Student: The target is a MobA-like NTP transferase domain-containing protein from Enterobacterales.

Target sequence: MAAGLSRRYRAASGGQHKLFGRLPSGDTVFEQSLRHAQQSGLSVRVILRPEDTGLQALAAQAGAAFHCVASGGLGESIAAGVAATAGWPGWLVALADMPQLTPETYLQVNAALAHARCARAVYGEQAGHPVGFRAEMLSALCALTGDEGARALLNSSPSARVVVDDPGCVWDIDLPSQLPRPAQ

Starting binder: PTKEEYIRRARRLIRIWRRRARRSREARELYEQFREVLRALLSSDDGDDGGDEVIRRAAYILYANIVII

Structure prediction before any mutation:
Amino acid sequence: MAAGLSRRYRAASGGQHKLFGRLPSGDTVFEQSLRHAQQSGLSVRVILRPEDTGLQALAAQAGAAFHCVASGGLGESIAAGVAATAGWPGWLVALADMPQLTPETYLQVNAALAHARCARAVYGEQAGHPVGFRAEMLSALCALTGDEGARALLNSSPSARVVVDDPGCVWDIDLPSQLPRPAQ
Amino acid sequence: PTKEEYIRRARRLIRIWRRRARRSREARELYEQFREVLRALLSSDDGDDGGDEVIRRAAYILYANIVII
């Protein structure tokens, strides 16, 4: 997963990692995604690959704790993040390539965990991120492997569908053409 | 997390979300929820059944945490 991360983006952009793409705010995709999560007021933990030293530096500059994982898949990355925070009462899993996700959406999905074991953001009819899990899901989350992340777990467990007015919960960066044009 | 830590977290979230509550209904509802949890925490007795439920509710409202990948 992480070794192949941004492959299409790199091919279209001449070799740049998509998370370093610039947004009109002046932030990289990574910085904006992280800043929005931090603006929710919830604790944030970032899962990075050991070789992504630039992203590690950006996380440190933002004051965000991070853990490095050499795993090959999204499931392993989720498992590592959850295992590193096993004492937490619950988790919201989000992707670093979703710079439009709002702080309100994080908290709306989080609030649903008071009433459901699993929750996810929905915009219109489209399910998106973050996806949330109560602490009782620890063992299932720690067992995740492969490239589908928590998809099988979400399909096998009832989840609250949290309708939000935030198209950013279903929008991720995969190609340079998806970034806003430079103000210049 | 202790009851005092829940109180601190609730106060922090109230401060963060007070200004935003003026701009959207969703933010207002979240802000009011944090205030309700804080009131319950401040009025609860340690160790009774009502106090335990307040702590469990606070855990789900205040302490779920973001893992970014």

Tutor: All structures and binding changes here are computational predictions, not measurements.

Student: Suppose someone swaps in Arg12His+Trp17Phe. Is that a predicted upgrade for binding?

Tutor: No, a downgrade. In the binder's first helix, Arg12 hydrogen-bonds to the backbone of target Gly41, while Trp17 bonds to the backbone of target Ser40 and lies against Pro103, Glu104 and Leu107. Histidine has less reach and phenylalanine lacks the ring NH, so both bonds may be lost. The variant has no reliable placement, and the starting binder remains our template.

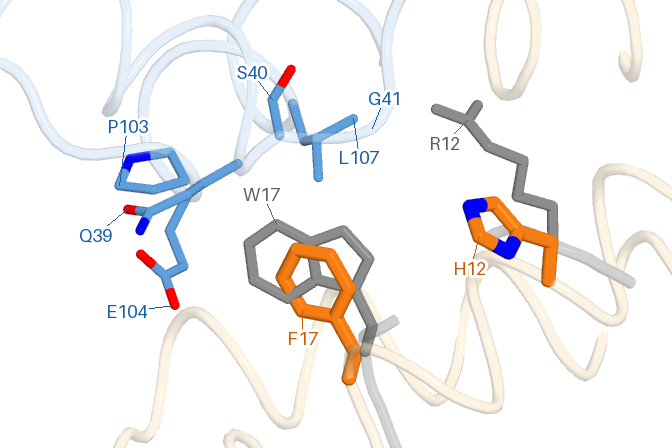
Arg12His+Trp17Phe near target Ser40, Gly41 and Leu107, with old side chains gray, new ones orange and target residues blue. In every panel, a dashed line is a polar contact in that particular model; a bond that most other predictions lack is treated as absent in the text.

Student: Judge Trp17Ala+Asn65Leu: does predicted binding drop?

Tutor: Yes, it drops, and the binder's position becomes uncertain. Asn65, on the binder's C-terminal strand, hydrogen-bonds to target Ser43 and touches Trp88. Leucine's side chain cannot make such bonds, and alanine gives up most of the surface at binder position 17. Either could be responsible.

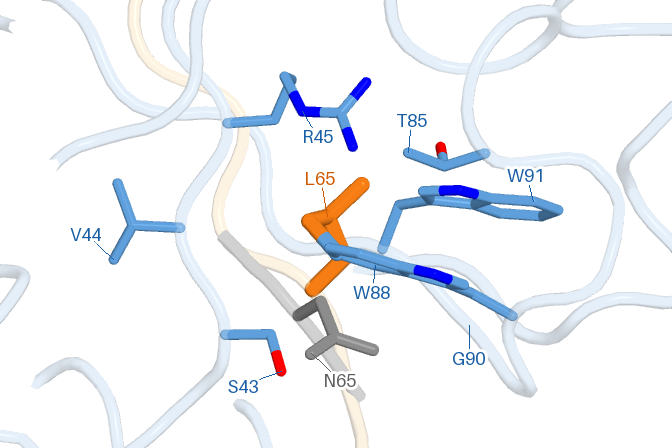
Asn65Leu beside target Ser43, Thr85 and Trp88.

Student: Would the binder be expected to bind better or worse after Trp17Lys+Asn65Tyr?

Tutor: Worse, apparently, with no dependable pose. Lysine brings a charge near the target's hydrophobic Leu107, and tyrosine may be too bulky beside its Ser43 and Trp88.

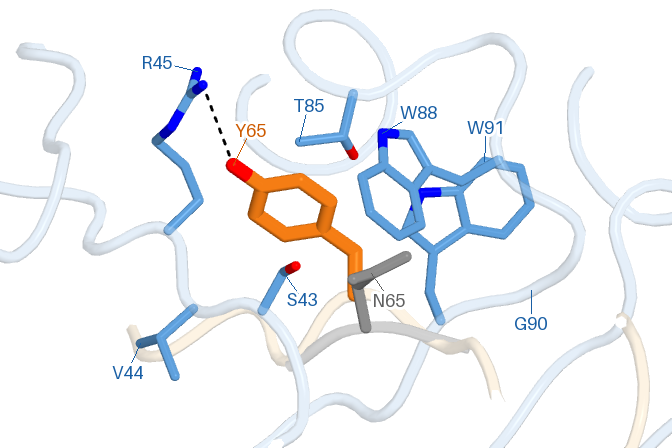
Asn65Tyr among target Ser43, Arg45 and Trp88.

Student: Any predicted binding penalty from Arg12Ser+Asn65Phe?

Tutor: Yes, a penalty, and again no trustworthy placement. Serine is probably too short to reach target Gly41, while phenylalanine trades the amide that bonds to target Ser43 for a large nonpolar ring.

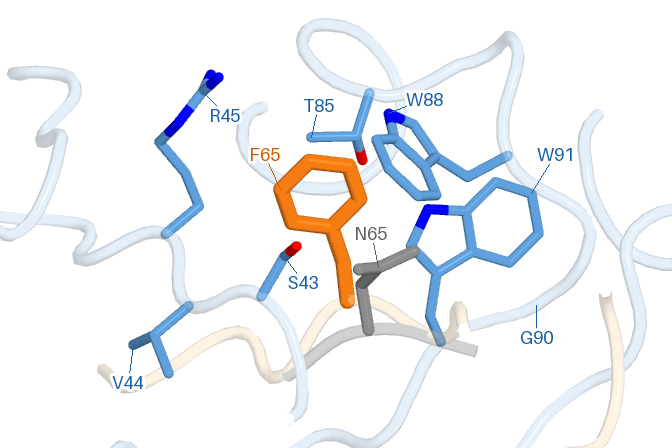
Asn65Phe near target Ser43, Trp88 and Trp91.

Student: Would Ile66Phe+Ile68Gln be an upgrade in the predictions?

Tutor: No, a downgrade. The binder's strand slots between two target strands, pairing backbone to backbone with both. Its Ile66 nestles against target Ala37, Leu42, Val44, Leu92 and Tyr106, and its Ile68 against Leu34, Ala37, Val44 and Ala96. Crowding this greasy space with a ring, or burying an amide in it, could explain why no clear binding mode emerges.

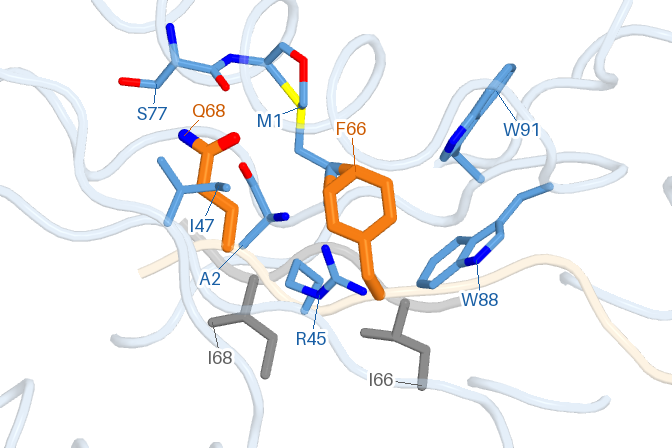
Ile66Phe+Ile68Gln, shown with target Arg45, Ile47, Ile78 and Trp91.

Student: Take Phe34His+Ile69Lys. Does computed binding fall?

Tutor: Yes, it falls, and the pose is unresolved. Phe34, in the binder's second helix, touches target Leu107, and its terminal Ile69 sits among target Ile47, Leu74, Ser77 and Ile78. Both replacements put polar groups on largely hydrophobic surfaces, which is probably costly.

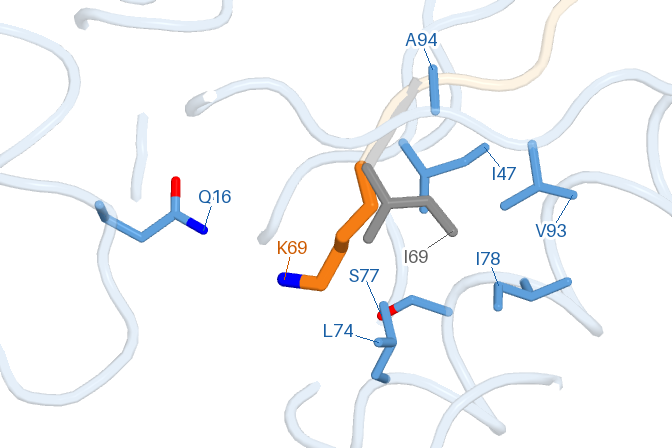
Ile69Lys near target Ile47, Leu74 and Ile78.

Student: Is predicted binding better or worse after Trp17Met+Glu26Ala?

Tutor: Far better, and this becomes the template. Binder Met17 keeps the contact with target Leu107 but gives up tryptophan's others, including the Ser40 bond. In the binder's second helix, Glu26 touched target Gln108, whereas Ala26 touches Glu104. Binder Arg20 also leaves target Gln39 to lie against Pro103 and form a salt bridge with Glu104. Perhaps the slimmer methionine makes room and the alanine removes repulsion between glutamates, but their shares cannot be separated.

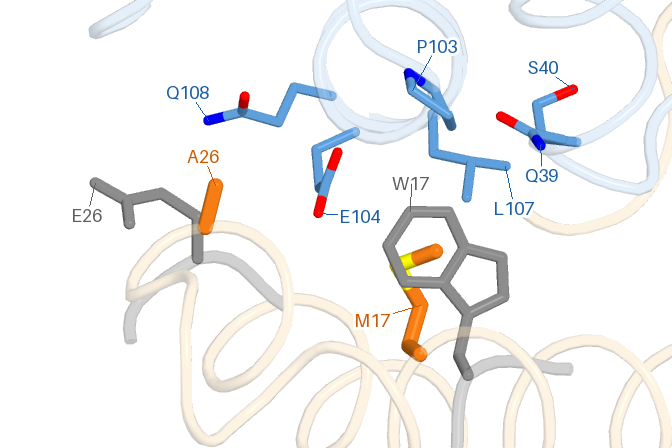
Trp17Met+Glu26Ala beside target Glu104, Leu107 and Gln108.

Student: Is a binding penalty expected from Ala64Ser+Ile66Val?

Tutor: Yes, a penalty. Ala64, in the loop before the binder's strand, only grazes the target. Serine there meets target Gly90 and hydrogen-bonds to Asn110, while elsewhere binder Arg57 gains a bond to target His115 and binder Tyr60 a contact with Pro89. But the shorter Val66 no longer reaches target Ala37, and a less well filled pocket may outweigh those gains.

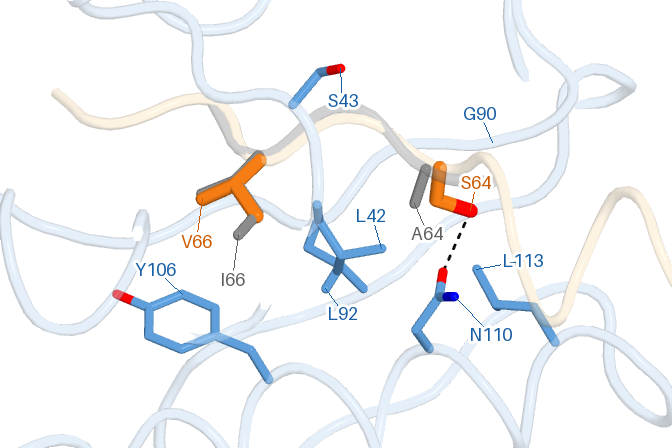
Ala64Ser+Ile66Val among target Gly90, Leu92, Tyr106 and Asn110.

Student: Suppose we make Leu30Lys+Phe34Ala. A predicted upgrade?

Tutor: No, a large downgrade, with no credible pose. Binder Leu30 and Phe34 both cover target Leu107, and Leu30 also touches Glu104 and Gln108. Lysine could in principle pair with that glutamate, but losing the hydrophobic cover seems to matter more.

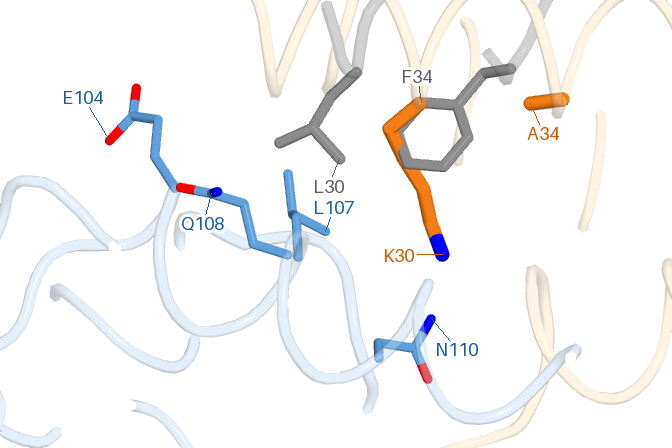
Leu30Lys+Phe34Ala facing target Glu104, Leu107 and Gln108.

Student: Judge Ala64Ser+Asn65Pro: does modelled binding drop?

Tutor: No, it holds steady, so the template stays. Binder Ser64 again bonds to target Asn110. Proline has no backbone NH, and the strand loses its bond to target Gly90 while keeping the one to Leu92. The ring retains Asn65's current contacts with target Thr85 and Trp88 and adds Ser43 and Trp91, so gains and losses may cancel.

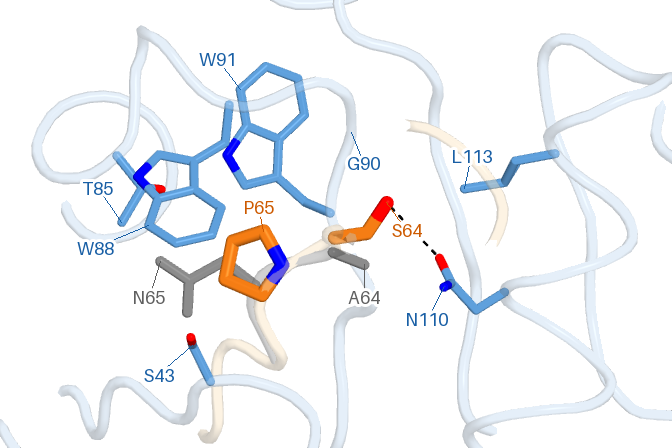
Ala64Ser+Asn65Pro near target Trp88, Gly90, Trp91 and Asn110.

Student: Should we expect better or worse binding after Asn65Tyr+Ile68Met?

Tutor: Much worse. Binder Tyr65 actually adds contacts, including a hydrogen bond to target Arg45. Binder Met68, however, loses target Val44 and Val46 while picking up Ser33, and binder Ser24 loses its bond to target Glu104. The backbone pairing survives, so I suspect a poorer side-chain fit, from the unbranched methionine, the bulky tyrosine or both.

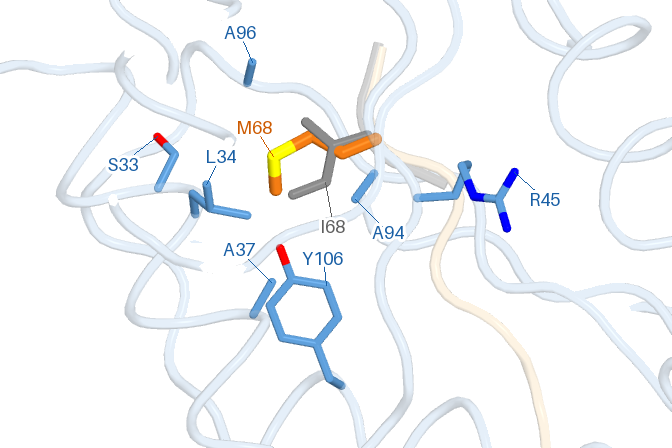
Ile68Met among target Ser33, Leu34 and Ala96.

Student: Do the predictions show a penalty for Arg9Gln+Leu62Tyr?

Tutor: None, and no bonus either, so neither is kept. In the binder's first helix, Gln9 bonds to the backbone of target Gly41 just as Arg9 does. In its third helix, Tyr62 only skims target Leu42 and Asn110, as leucine does. The interface hardly changes.

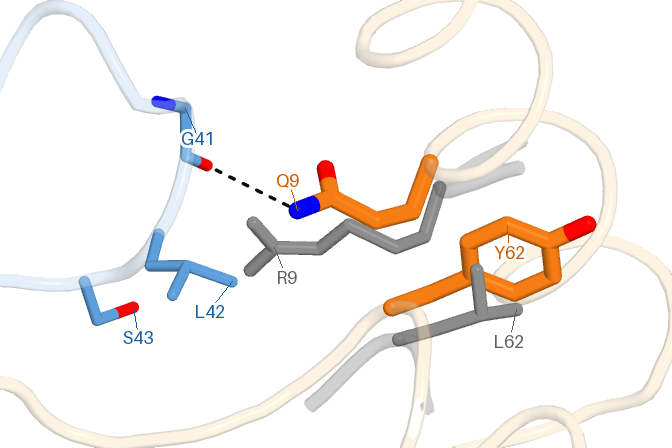
Arg9Gln+Leu62Tyr near target Gly41, Leu42 and Ser43.

Student: If someone swaps in Val67Ser+Ile68Thr, is predicted binding upgraded?

Tutor: No, sharply downgraded, and the binder cannot be placed with confidence. Binder Val67 rests against target Gly81 and pairs with the Leu92 and Ala94 backbone, while binder Ile68 fills a hydrophobic site on the strand's opposite face. Small hydroxyl side chains probably leave both faces underfilled and too polar.

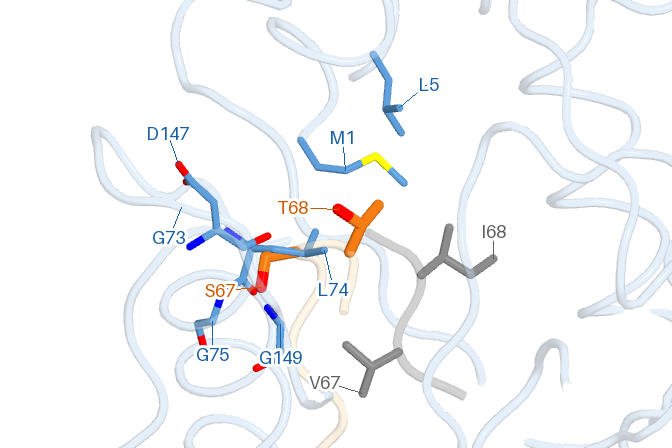
Val67Ser+Ile68Thr laid onto the template's pose, with target Leu5, Gly73 and Leu74.

Student: Consider Arg12Tyr+Phe34Val. Does expected binding drop?

Tutor: Yes, steeply, leaving no convincing pose. Binder Arg12 only brushes target Gly41 in this template, so lost contacts there explain little, though tyrosine might fit badly. Valine at binder position 34 may fall short of target Leu107.

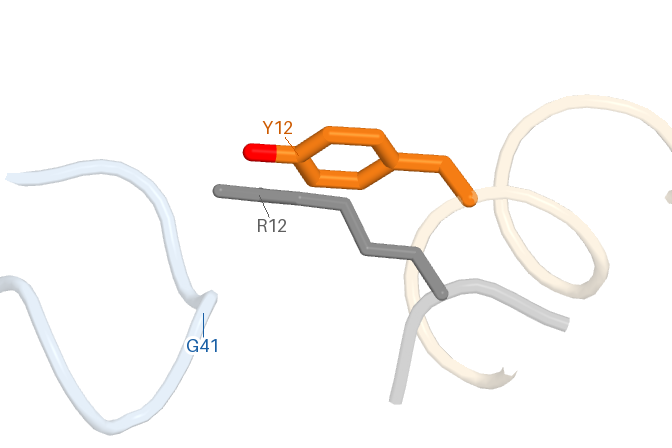
Arg12Tyr beside target Gly41.

Student: Better or worse computed binding with Ala64Leu+Ile66Phe?

Tutor: Far worse, with the docking left uncertain. Binder Ala64 has target Leu42, Gly90, Leu92 and Asn110 close around it, and binder Ile66 is already well enclosed. Enlarging both probably overfills the site.

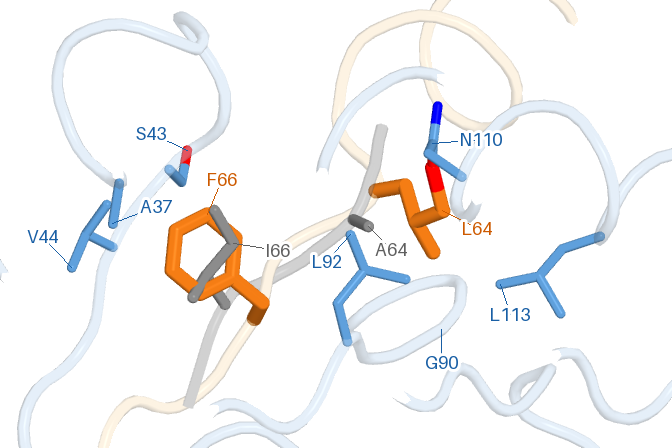
Ala64Leu+Ile66Phe among target Ala37, Val44, Leu92 and Asn110.

Student: Any modelled penalty from Ala64Trp+Ile68Tyr?

Tutor: Yes, a heavy one, and no reliable arrangement appears. Tryptophan needs far more room than the binder's alanine, and tyrosine must fit where its Ile68 meets target Leu34, Val44, Val46 and Ala96. Either ring could push the strand from its partners.

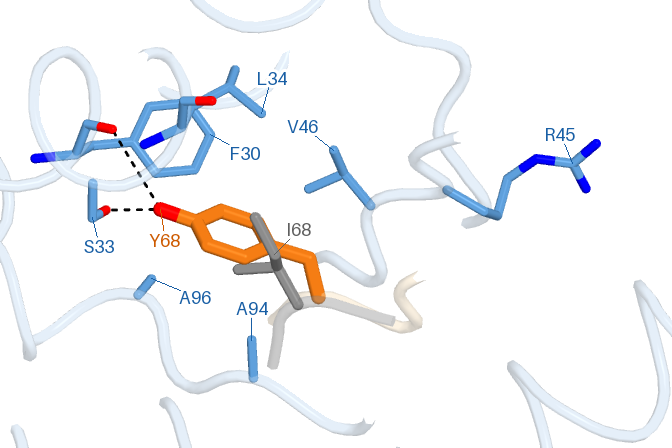
Ile68Tyr near target Phe30, Leu34, Val46 and Ala96.

Student: Suppose we use Arg9Gln+Ala64Ser. Is that predicted to be an upgrade?

Tutor: Yes, an upgrade, and it becomes the template. Binder Gln9 keeps the bond to target Gly41, while Ser64 touches target Gly90 and Trp91 and bonds to Asn110. Binder Leu13 also gains contact with target Leu107, and Met17 with Glu104. Serine seems to add a bond without crowding, but neither replacement helps in its earlier pairings and neither appears alone, so the credit belongs to the pair.

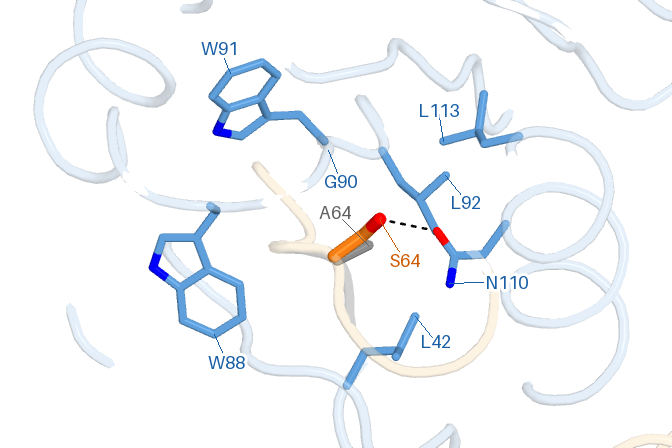
Ala64Ser beside target Gly90, Trp91 and Asn110.

Student: Judge Val37Met+Val67Ile: does predicted binding drop?

Tutor: Yes, it drops a long way. Position 37, in the binder's second helix, has no lasting target contact either way. Binder Ile67 keeps valine's contacts with target Ile47 and Gly81 and adds Val82 and Trp91. Yet binder Leu13 loses target Leu107, and binder Met17 and Ser24 lose Glu104. Extra bulk in the strand or within the binder may shift the helices, though the contacts don't say which.

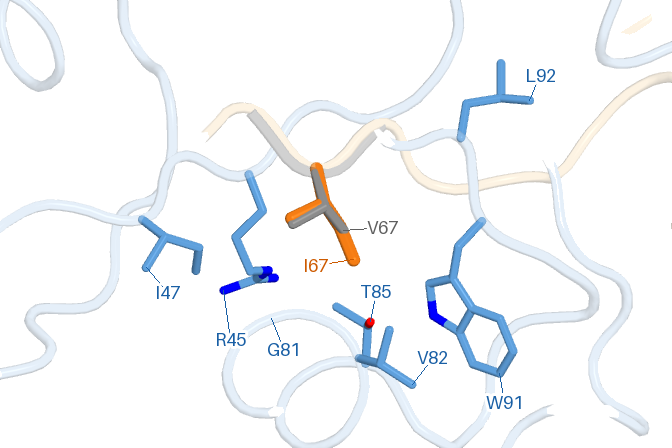
Val67Ile among target Ile47, Gly81, Val82 and Trp91.

Student: Which design is best overall?

Tutor: The one carrying Arg9Gln+Trp17Met+Glu26Ala+Ala64Ser. It is predicted to bind far better than the start, and its modelled interface is a confident one.

Final binder: PTKEEYIRQARRLIRIMRRRARRSRAARELYEQFREVLRALLSSDDGDDGGDEVIRRAAYILYSNIVII

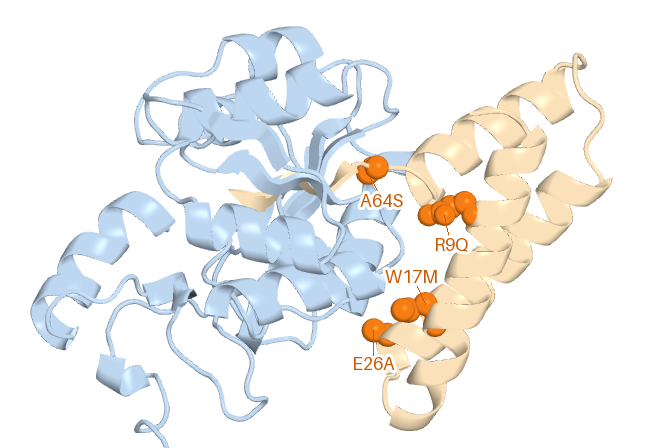
The final complex, with the target pale blue, the binder pale orange and side chains that differ from the start as orange spheres.

Student: What does this target want from a binder?

Tutor: The predictions favor a strand at binder positions 65 to 69, paired with target Ser43 to Ile47 on one side and Gly90 to Ala96 on the other. It does best with branched hydrophobic side chains of closely matched size: Ile66, Val67, Ile68 and Ile69. Leading into it, they favor a small residue at 64, where serine reaches target Asn110, and a compact one at 65, asparagine or possibly proline.

For the binder's helices, they favor Leu13, Met17, Leu30 and Phe34 as hydrophobic cover for target Leu107. Target Glu104 is met by a salt bridge from binder Arg20, a hydrogen bond from Ser24 and a small, uncharged Ala26. Binder Gln9 and Arg12 supply hydrogen bonds to the target's Gly41 backbone, and Tyr60 lies against its Leu113, Ala114 and Arg134.

The replacements all come in pairs, so individual preferences are inferences. Still, the predictions argue against large side chains at binder positions 64 and 65, against aromatic, polar or resized ones at 66 to 69, and against thinning the cover on target Leu107. Extra contacts in one spot are a poor guide when the fit suffers elsewhere.